Client: The target is a phage tail assembly protein from Klebsiella pneumoniae: MTESKTIPGNTAEIKLDFPFTTLGGVEISTVTMRSPTVRDRLINLKSNKPESDATLDLIANLCGLEASDLMNMEVSDYFLLEKQFNVFLLPLAKRAKVK

My starting minibinder is: SETEAQVRRMLRLLLALAERDPEDPDIEDQVRIIREFLTMTGGPFAWFAMAMEALELAEEVEDEKVRELLREVARKMIRFGEEQLRREMRERGQ

Predicted structure:
Amino acid sequence: MTESKTIPGNTAEIKLDFPFTTLGGVEISTVTMRSPTVRDRLINLKSNKPESDATLDLIANLCGLEASDLMNMEVSDYFLLEKQFNVFLLPLAKRAKVK
Amino acid sequence: SETEAQVRRMLRLLLALAERDPEDPDIEDQVRIIREFLTMTGGPFAWFAMAMEALELAEEVEDEKVRELLREVARKMIRFGEEQLRREMRERGQ
């Protein structure tokens, strides 16, 4: 096994207040979001969609979901995902959570 | 610019959080995220542009507590933009 290093903040787990069901019938109560890469940002920037639709697509992809799946979320839970996405735009040292 | 567009989205999230619950601790965390992002990516005029956006949003808000929160955020953005402008002028040998 090759040595691997885990960098804090590469993924985040977001517990939902209002679990929802995906179009595929999967119940989601916790969302795992990966940090965006340069490729993710380039794909998003080249999108011809309105910015809000493009952002929804990006966040869905980072969560391993479809944009249509996120449309079923309680809006306050979606705000938690959007907040986490914004945290990932910061350098690692600046990502500390406020409790 | 893309920095401004991203901060505009961050500011709209701040408003949504405040309208839901002006006492939500996530509001202060969102303000910190905006500050850190602009500090790392924006020039002083980005701060001023975002201050104007916050003031425009405040005019549309009915809740006086949320309106005053947005005005305070705008005042902070103006101060930080002025500080950054002064710093950049010193670095140019002004």
């Amino acid at each position: 096994m090759t040595e691997s290093k885990t960098i804090p903040g590469n993924t985040a787990e977001i517990k939902l207040d209002f679990p929802f069901t995906t179009l595929g019938g999967v119940e989601i109560s916790t969302v795992t979001m990966r940090s965006p890469t340069v490729r993710d940002r380039l794909i998003n920037l080249k999108s011809n969609k309105p910015e809000s639709d493009a952002t929804l697509d990006l966040i869905a992809n980072l969560c391993g979901l479809e944009a249509s799946d996120l449309m079923n979320m309680e809006v306050s839970d979606y705000f938690l995902l959007e907040k986490q996405f914004n945290v990932f735009l910061l350098p690692l040292a600046k990502r500390a959570k406020v409790k | 610019s893309e920095t401004e567009a991203q901060v505009r989205r961050m500011l709209r999230l701040l408003l949504a959080l405040a309208e839901r619950d002006p006492e939500d601790p996530d509001i202060e965390d969102q303000v910190r995220i905006i500050r850190e992002f602009l500090t790392m990516t924006g020039g002083p005029f980005a701060w001023f542009a975002m201050a104007m956006e916050a003031l425009e949003l405040a005019e549309e808000v009915e809740d006086e507590k949320v309106r005053e929160l947005l005005r305070e955020v705008a005042r902070k953005m103006i101060r930080f933009g002025e500080e950054q402008l002064r710093r950049e002028m010193r670095e140019r040998g002004q």

Consultant: The structures and binding outcomes here are all predictions, with no affinity measurements behind them.

Client: Does the first trial's change, E2R, favour binding or disfavour it?

Consultant: It is predicted to disfavour it. E2, on the binder's first helix, forms a salt bridge with the target's R41 and touches L45. Arginine puts like charges together, which may be why no reliable pose emerges.

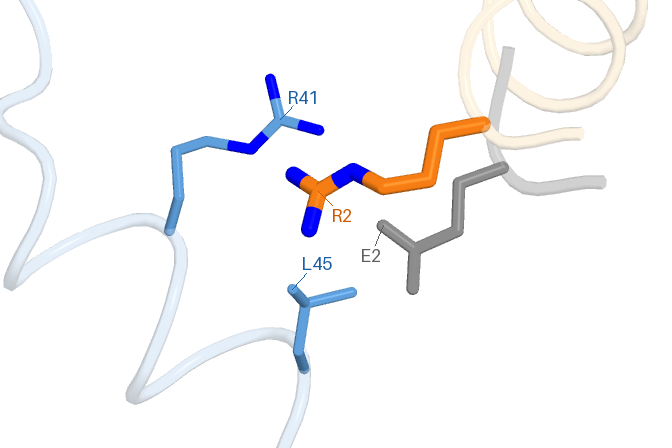
E2R near the target's R41 and L45, with the old side chain gray, the new one orange and target residues blue. Only one of the repeated predictions is pictured each time, with dashes for its possible hydrogen bonds; the description keeps to bonds found in a majority of the models.

Client: Would I regret ordering M10Y, R32V and E36F together?

Consultant: Probably; predicted binding gets worse. M10 rests on the target's N86, while on the second helix R32 hydrogen-bonds to the backbone of K94 and E36 pairs with its charge. Valine and phenylalanine cannot replace those polar links, but the trial isolates no single cause.

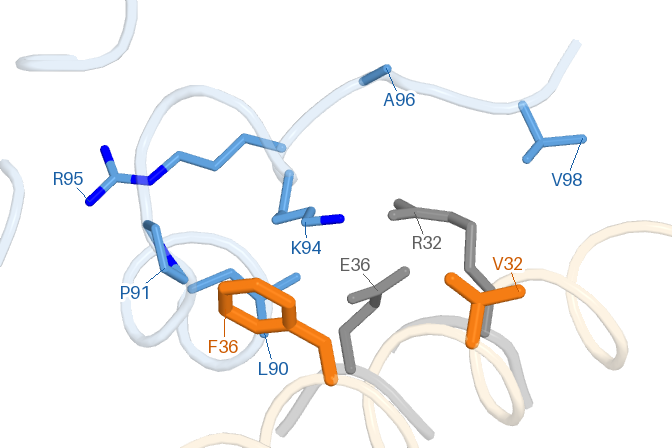
E36F and R32V overlaid on the parent's pose, near target residues L90 and K94.

Client: Would the binder bind better or worse after L13A?

Consultant: Worse, by prediction. L13 lies against the target's F79, E82 and K83. Alanine probably leaves a gap there, and the placement becomes uncertain.

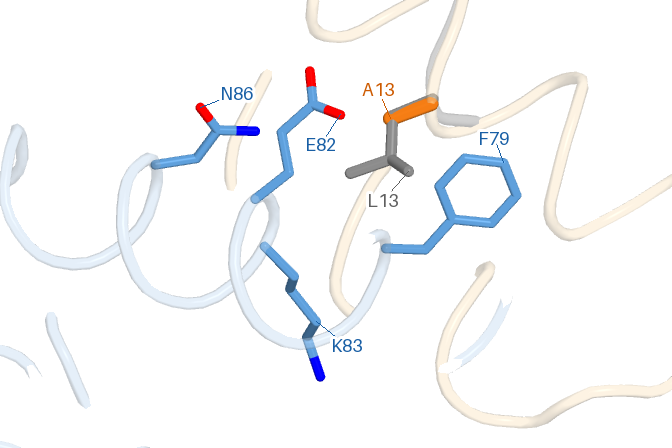
L13A overlaid on the parent's pose, near target residues F79, E82 and K83.

Client: Can you tell me whether D26E damages the interface?

Consultant: It is expected to benefit binding. D26, on the second helix, forms a salt bridge with the target's K83. Glutamate keeps it and also reaches L80, plausibly through its extra carbon. Elsewhere, the binder's R20 gains a salt bridge with the target's E74. This variant becomes the parent.

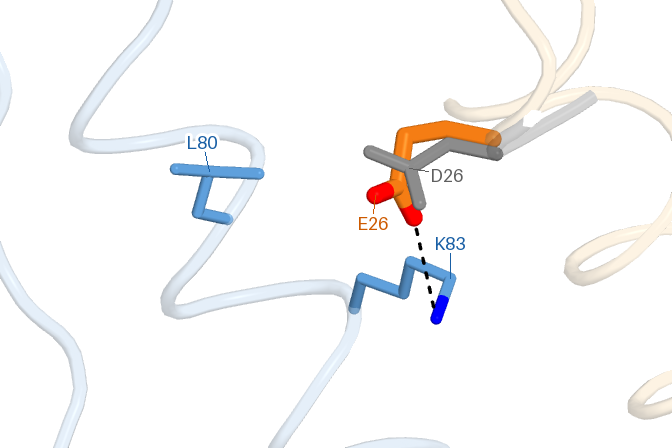
D26E beside the target's L80 and K83.

Client: Does L13I with E36L show enhanced affinity over the parent?

Consultant: No, predicted affinity is greatly diminished. Isoleucine branches nearer the backbone and may fit the target's F79 poorly, while leucine at 36 cannot form the salt bridge to K94. Either could be responsible.

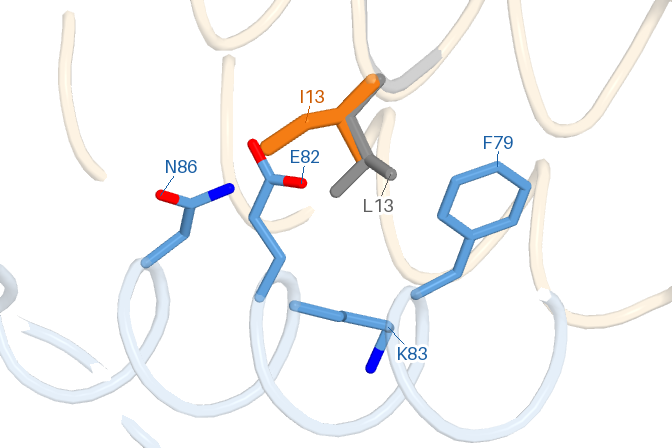
L13I overlaid on the parent's pose, near target residues F79, E82 and K83.

Client: Does M10S help binding or hinder it?

Consultant: It hinders it severely in the model. Serine is probably too short to cover the target's N86 as methionine does, and the binder finds no settled position.

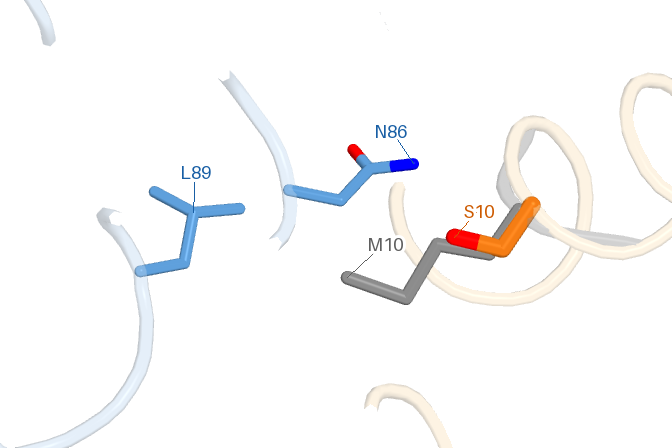
M10S overlaid on the parent's pose, near target residues N86 and L89.

Client: Is I33G something I'd regret ordering?

Consultant: Probably; computed binding gets far worse. I33, on the second helix, nestles among the target's K83, N86, V87 and L90. Glycine removes that side chain and may also loosen the helix.

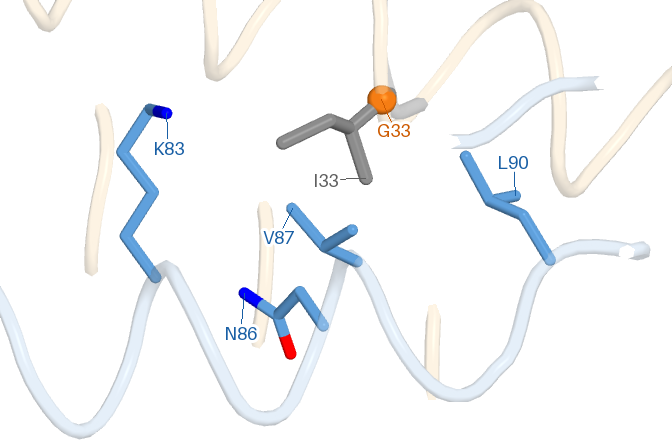
I33G overlaid on the parent's pose, among target residues K83, N86, V87 and L90.

Client: Is binding better or worse after L13E, R20K and R32D?

Consultant: Much worse, the prediction says. L13E puts an acid by the target's F79 and E82, R20K alters the partner of its E74, and R32D gives up the hydrogen bond to its K94 backbone. I suspect L13E, but the effects cannot be separated.

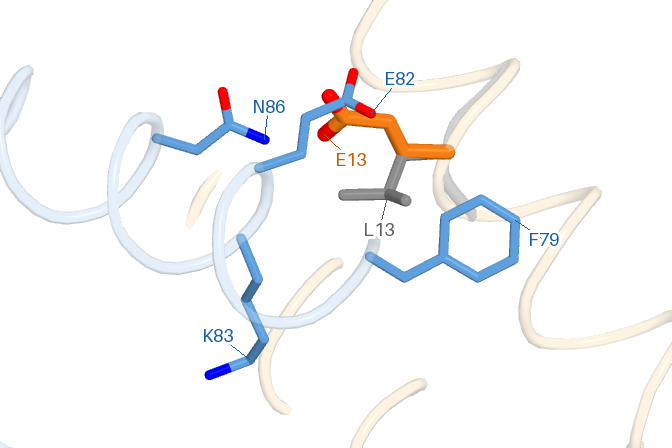
L13E overlaid on the parent's pose, near target residues F79, E82 and K83.

Client: Does I33V damage the interface?

Consultant: Yes, predicted binding suffers badly. Valine is just one carbon smaller, yet no dependable pose remains. The site around the target's V87 and L90 seems to need isoleucine's full reach.

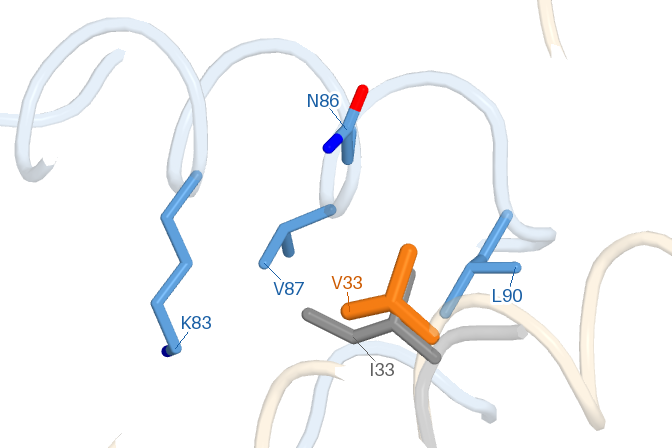
I33V overlaid on the parent's pose, among target residues K83, N86, V87 and L90.

Client: Does the D29Y variant have higher affinity than the parent?

Consultant: No, far lower in the model. D29, on the second helix, supplies another salt bridge to the target's K83. Tyrosine removes the charge and adds a bulky ring, and either could unsettle the complex.

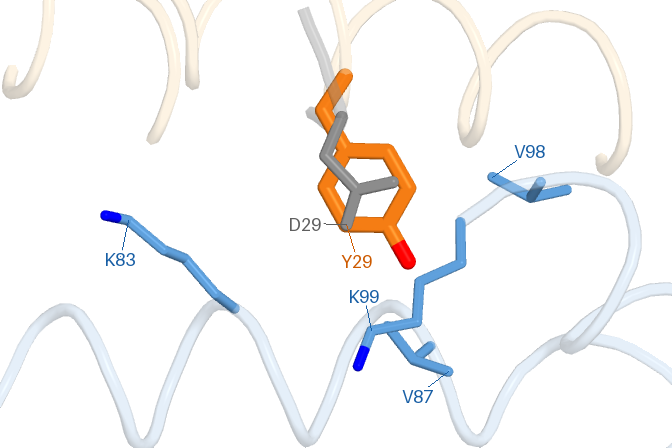
D29Y near the target's K83, V87, V98 and K99.

Client: Does E36V favour or disfavour binding?

Consultant: It is computed to disfavour it strongly. E36 leans on the target's L90 and pairs with K94. Valine is shorter and uncharged, and this change on its own suggests that a hydrophobic side chain is a poor substitute.

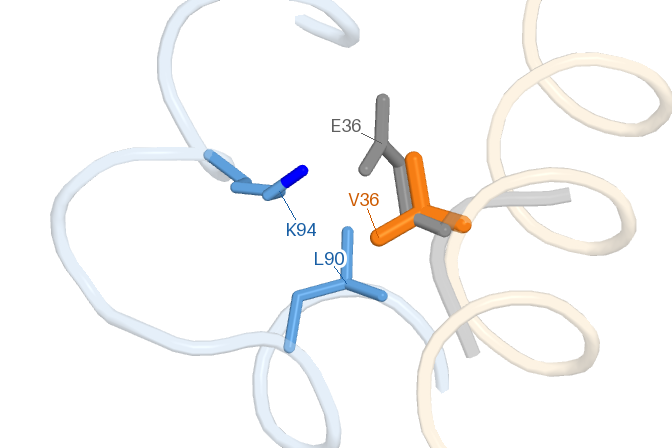
E36V near the target's L90 and K94.

Client: Would I regret an order for A16L, E26D and Q30Y?

Consultant: Probably; expected binding is far worse. A16 sits against the target's F79, and Q30 only grazes K83 and N86, so larger residues may crowd the interface. E26D also undoes the earlier gain, though the blame cannot be divided.

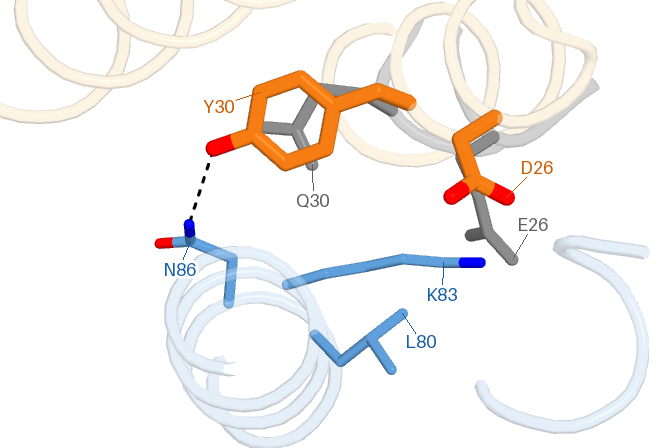
E26D and Q30Y near the target's L80, K83 and N86.

Client: Would L17M make it bind better or worse?

Consultant: Better, according to the prediction. L17, on the first helix, touches the target's F79. Methionine keeps that contact and extends to K83, plausibly because it is longer and more flexible. The binder's E2 loses touch with the target's L45, and E26 stops packing against K83 but keeps its salt bridge. This is the new parent.

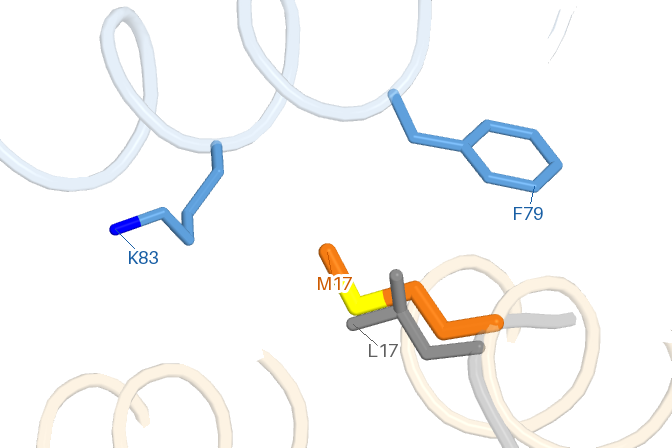
L17M beside the target's F79 and K83.

Client: Can you say whether E26R with D29E harms the interface?

Consultant: Yes, modelled binding suffers heavily. In the parent, E26 pairs with the target's K83 and K97, and D29 with K83. Arginine probably repels those lysines, though the longer acid at 29 may contribute too.

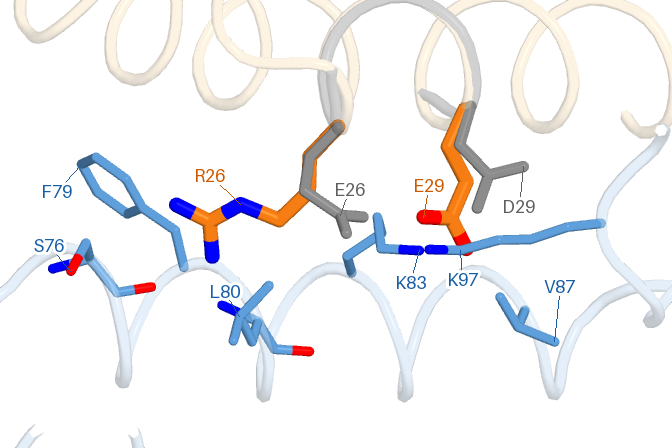
E26R and D29E overlaid on the parent's pose, near target residues L80, K83 and K97.

Client: Do R20H, Q30M and R32E together enhance affinity over the parent?

Consultant: Yes, predicted affinity is enhanced. H20 gives up the salt bridge to the target's E74 and lies against V75 and F79. M30 settles onto K83, which glutamine only brushed. E32 loses arginine's hydrogen bonds to the target's backbone at K94, R95 and A96 but still touches V98, which the binder's I33 now reaches too. Closer nonpolar contact may outweigh the lost polar links, though no change earns the credit alone. All three carry forward.

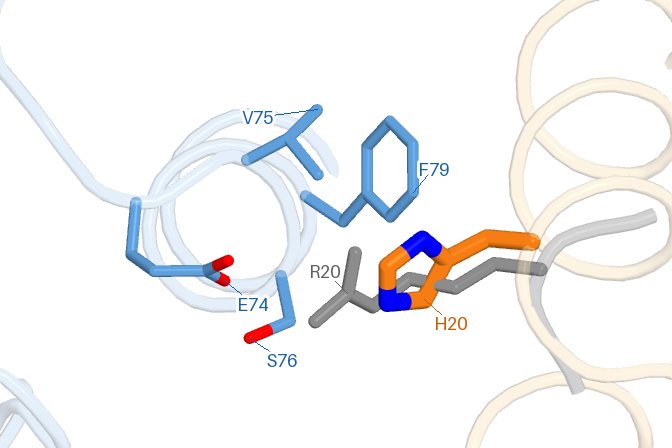
R20H near the target's E74, V75, S76 and F79.

Client: Do R35F and M40S favour binding or disfavour it?

Consultant: The pair is predicted to favour it. Position 35, on the second helix, has no lasting target contact either way, and S40 touches the target's P91 as methionine did. The binder's M30 gains contact with the target's N86, but the contacts do not really explain the improvement. Both changes join the parent.

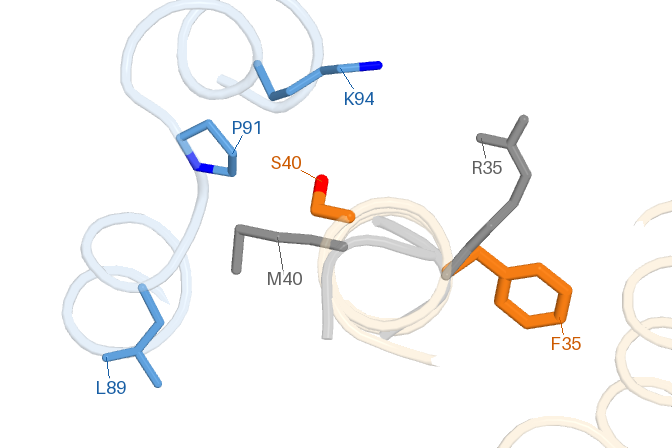
M40S and R35F, with the target's L89, P91 and K94.

Client: Is F37Y with D63S and K76R an order I'd regret?

Consultant: Not really; predicted binding is about the same. Y37 lies on the target's L89 and L90 just as phenylalanine does. Binder positions 63, in a loop, and 76, on the fourth helix, make no consistent contact before or after. The parent stays.

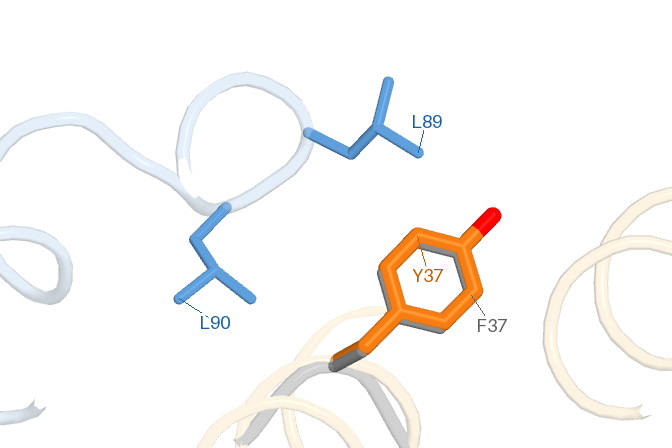
F37Y beside the target's L89 and L90.

Client: Would it bind better or worse with I33M?

Consultant: Far worse in the model, with no trustworthy pose. The parent's I33 fits among the target's K83, N86, V87 and V98. Methionine is similar in size but unbranched, so shape seems to matter as well as bulk.

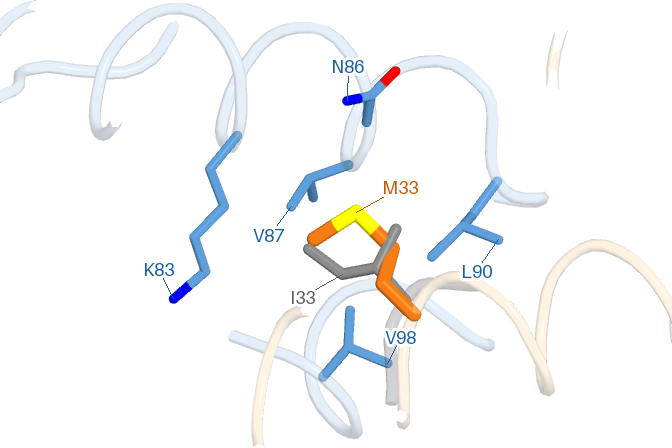
I33M overlaid on the parent's pose, among target residues K83, N86, V87, L90 and V98.

Client: Which design comes out best overall?

Consultant: The one carrying L17M, R20H, D26E, Q30M, R32E, R35F and M40S. It has a confidently modelled interface and is predicted to bind far better than the start. Its sequence is: SETEAQVRRMLRLLLAMAEHDPEDPEIEDMVEIIFEFLTSTGGPFAWFAMAMEALELAEEVEDEKVRELLREVARKMIRFGEEQLRREMRERGQ

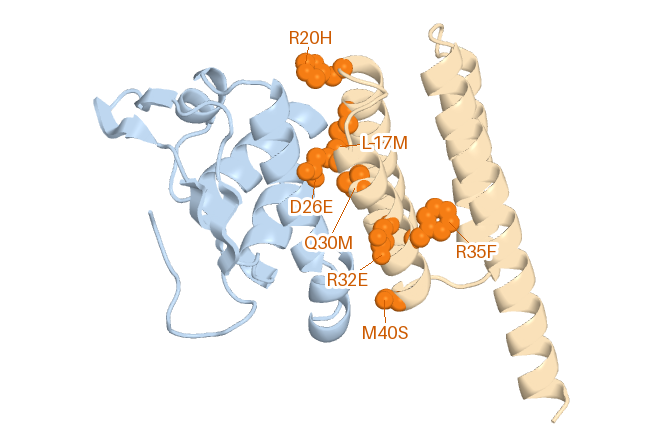
The final complex, with the target pale blue, the binder pale orange and side chains that differ from the start as orange spheres.

Client: What does this target want from a binder?

Consultant: The predictions favour two helices laid across the target's stretch from V75 to V98. In the middle they prefer closely fitted nonpolar side chains on the binder: M10 against N86, L13 and M17 against F79, and I33 against N86 and V87. Position 37 appears to accept either phenylalanine or tyrosine over L89 and L90.

Around that core, they favour binder acids facing the target's positive residues: E2 for R41, E26 and D29 for K83, and E36 for K94. Glutamate does better than aspartate at 26. H20, M30, E32, F35 and S40 are supported only in combination.

The predictions argue against shrinking positions 10 or 13, replacing I33 even with a close relative, and trading the acids at 2, 26, 29 or 36 for positive or hydrophobic residues.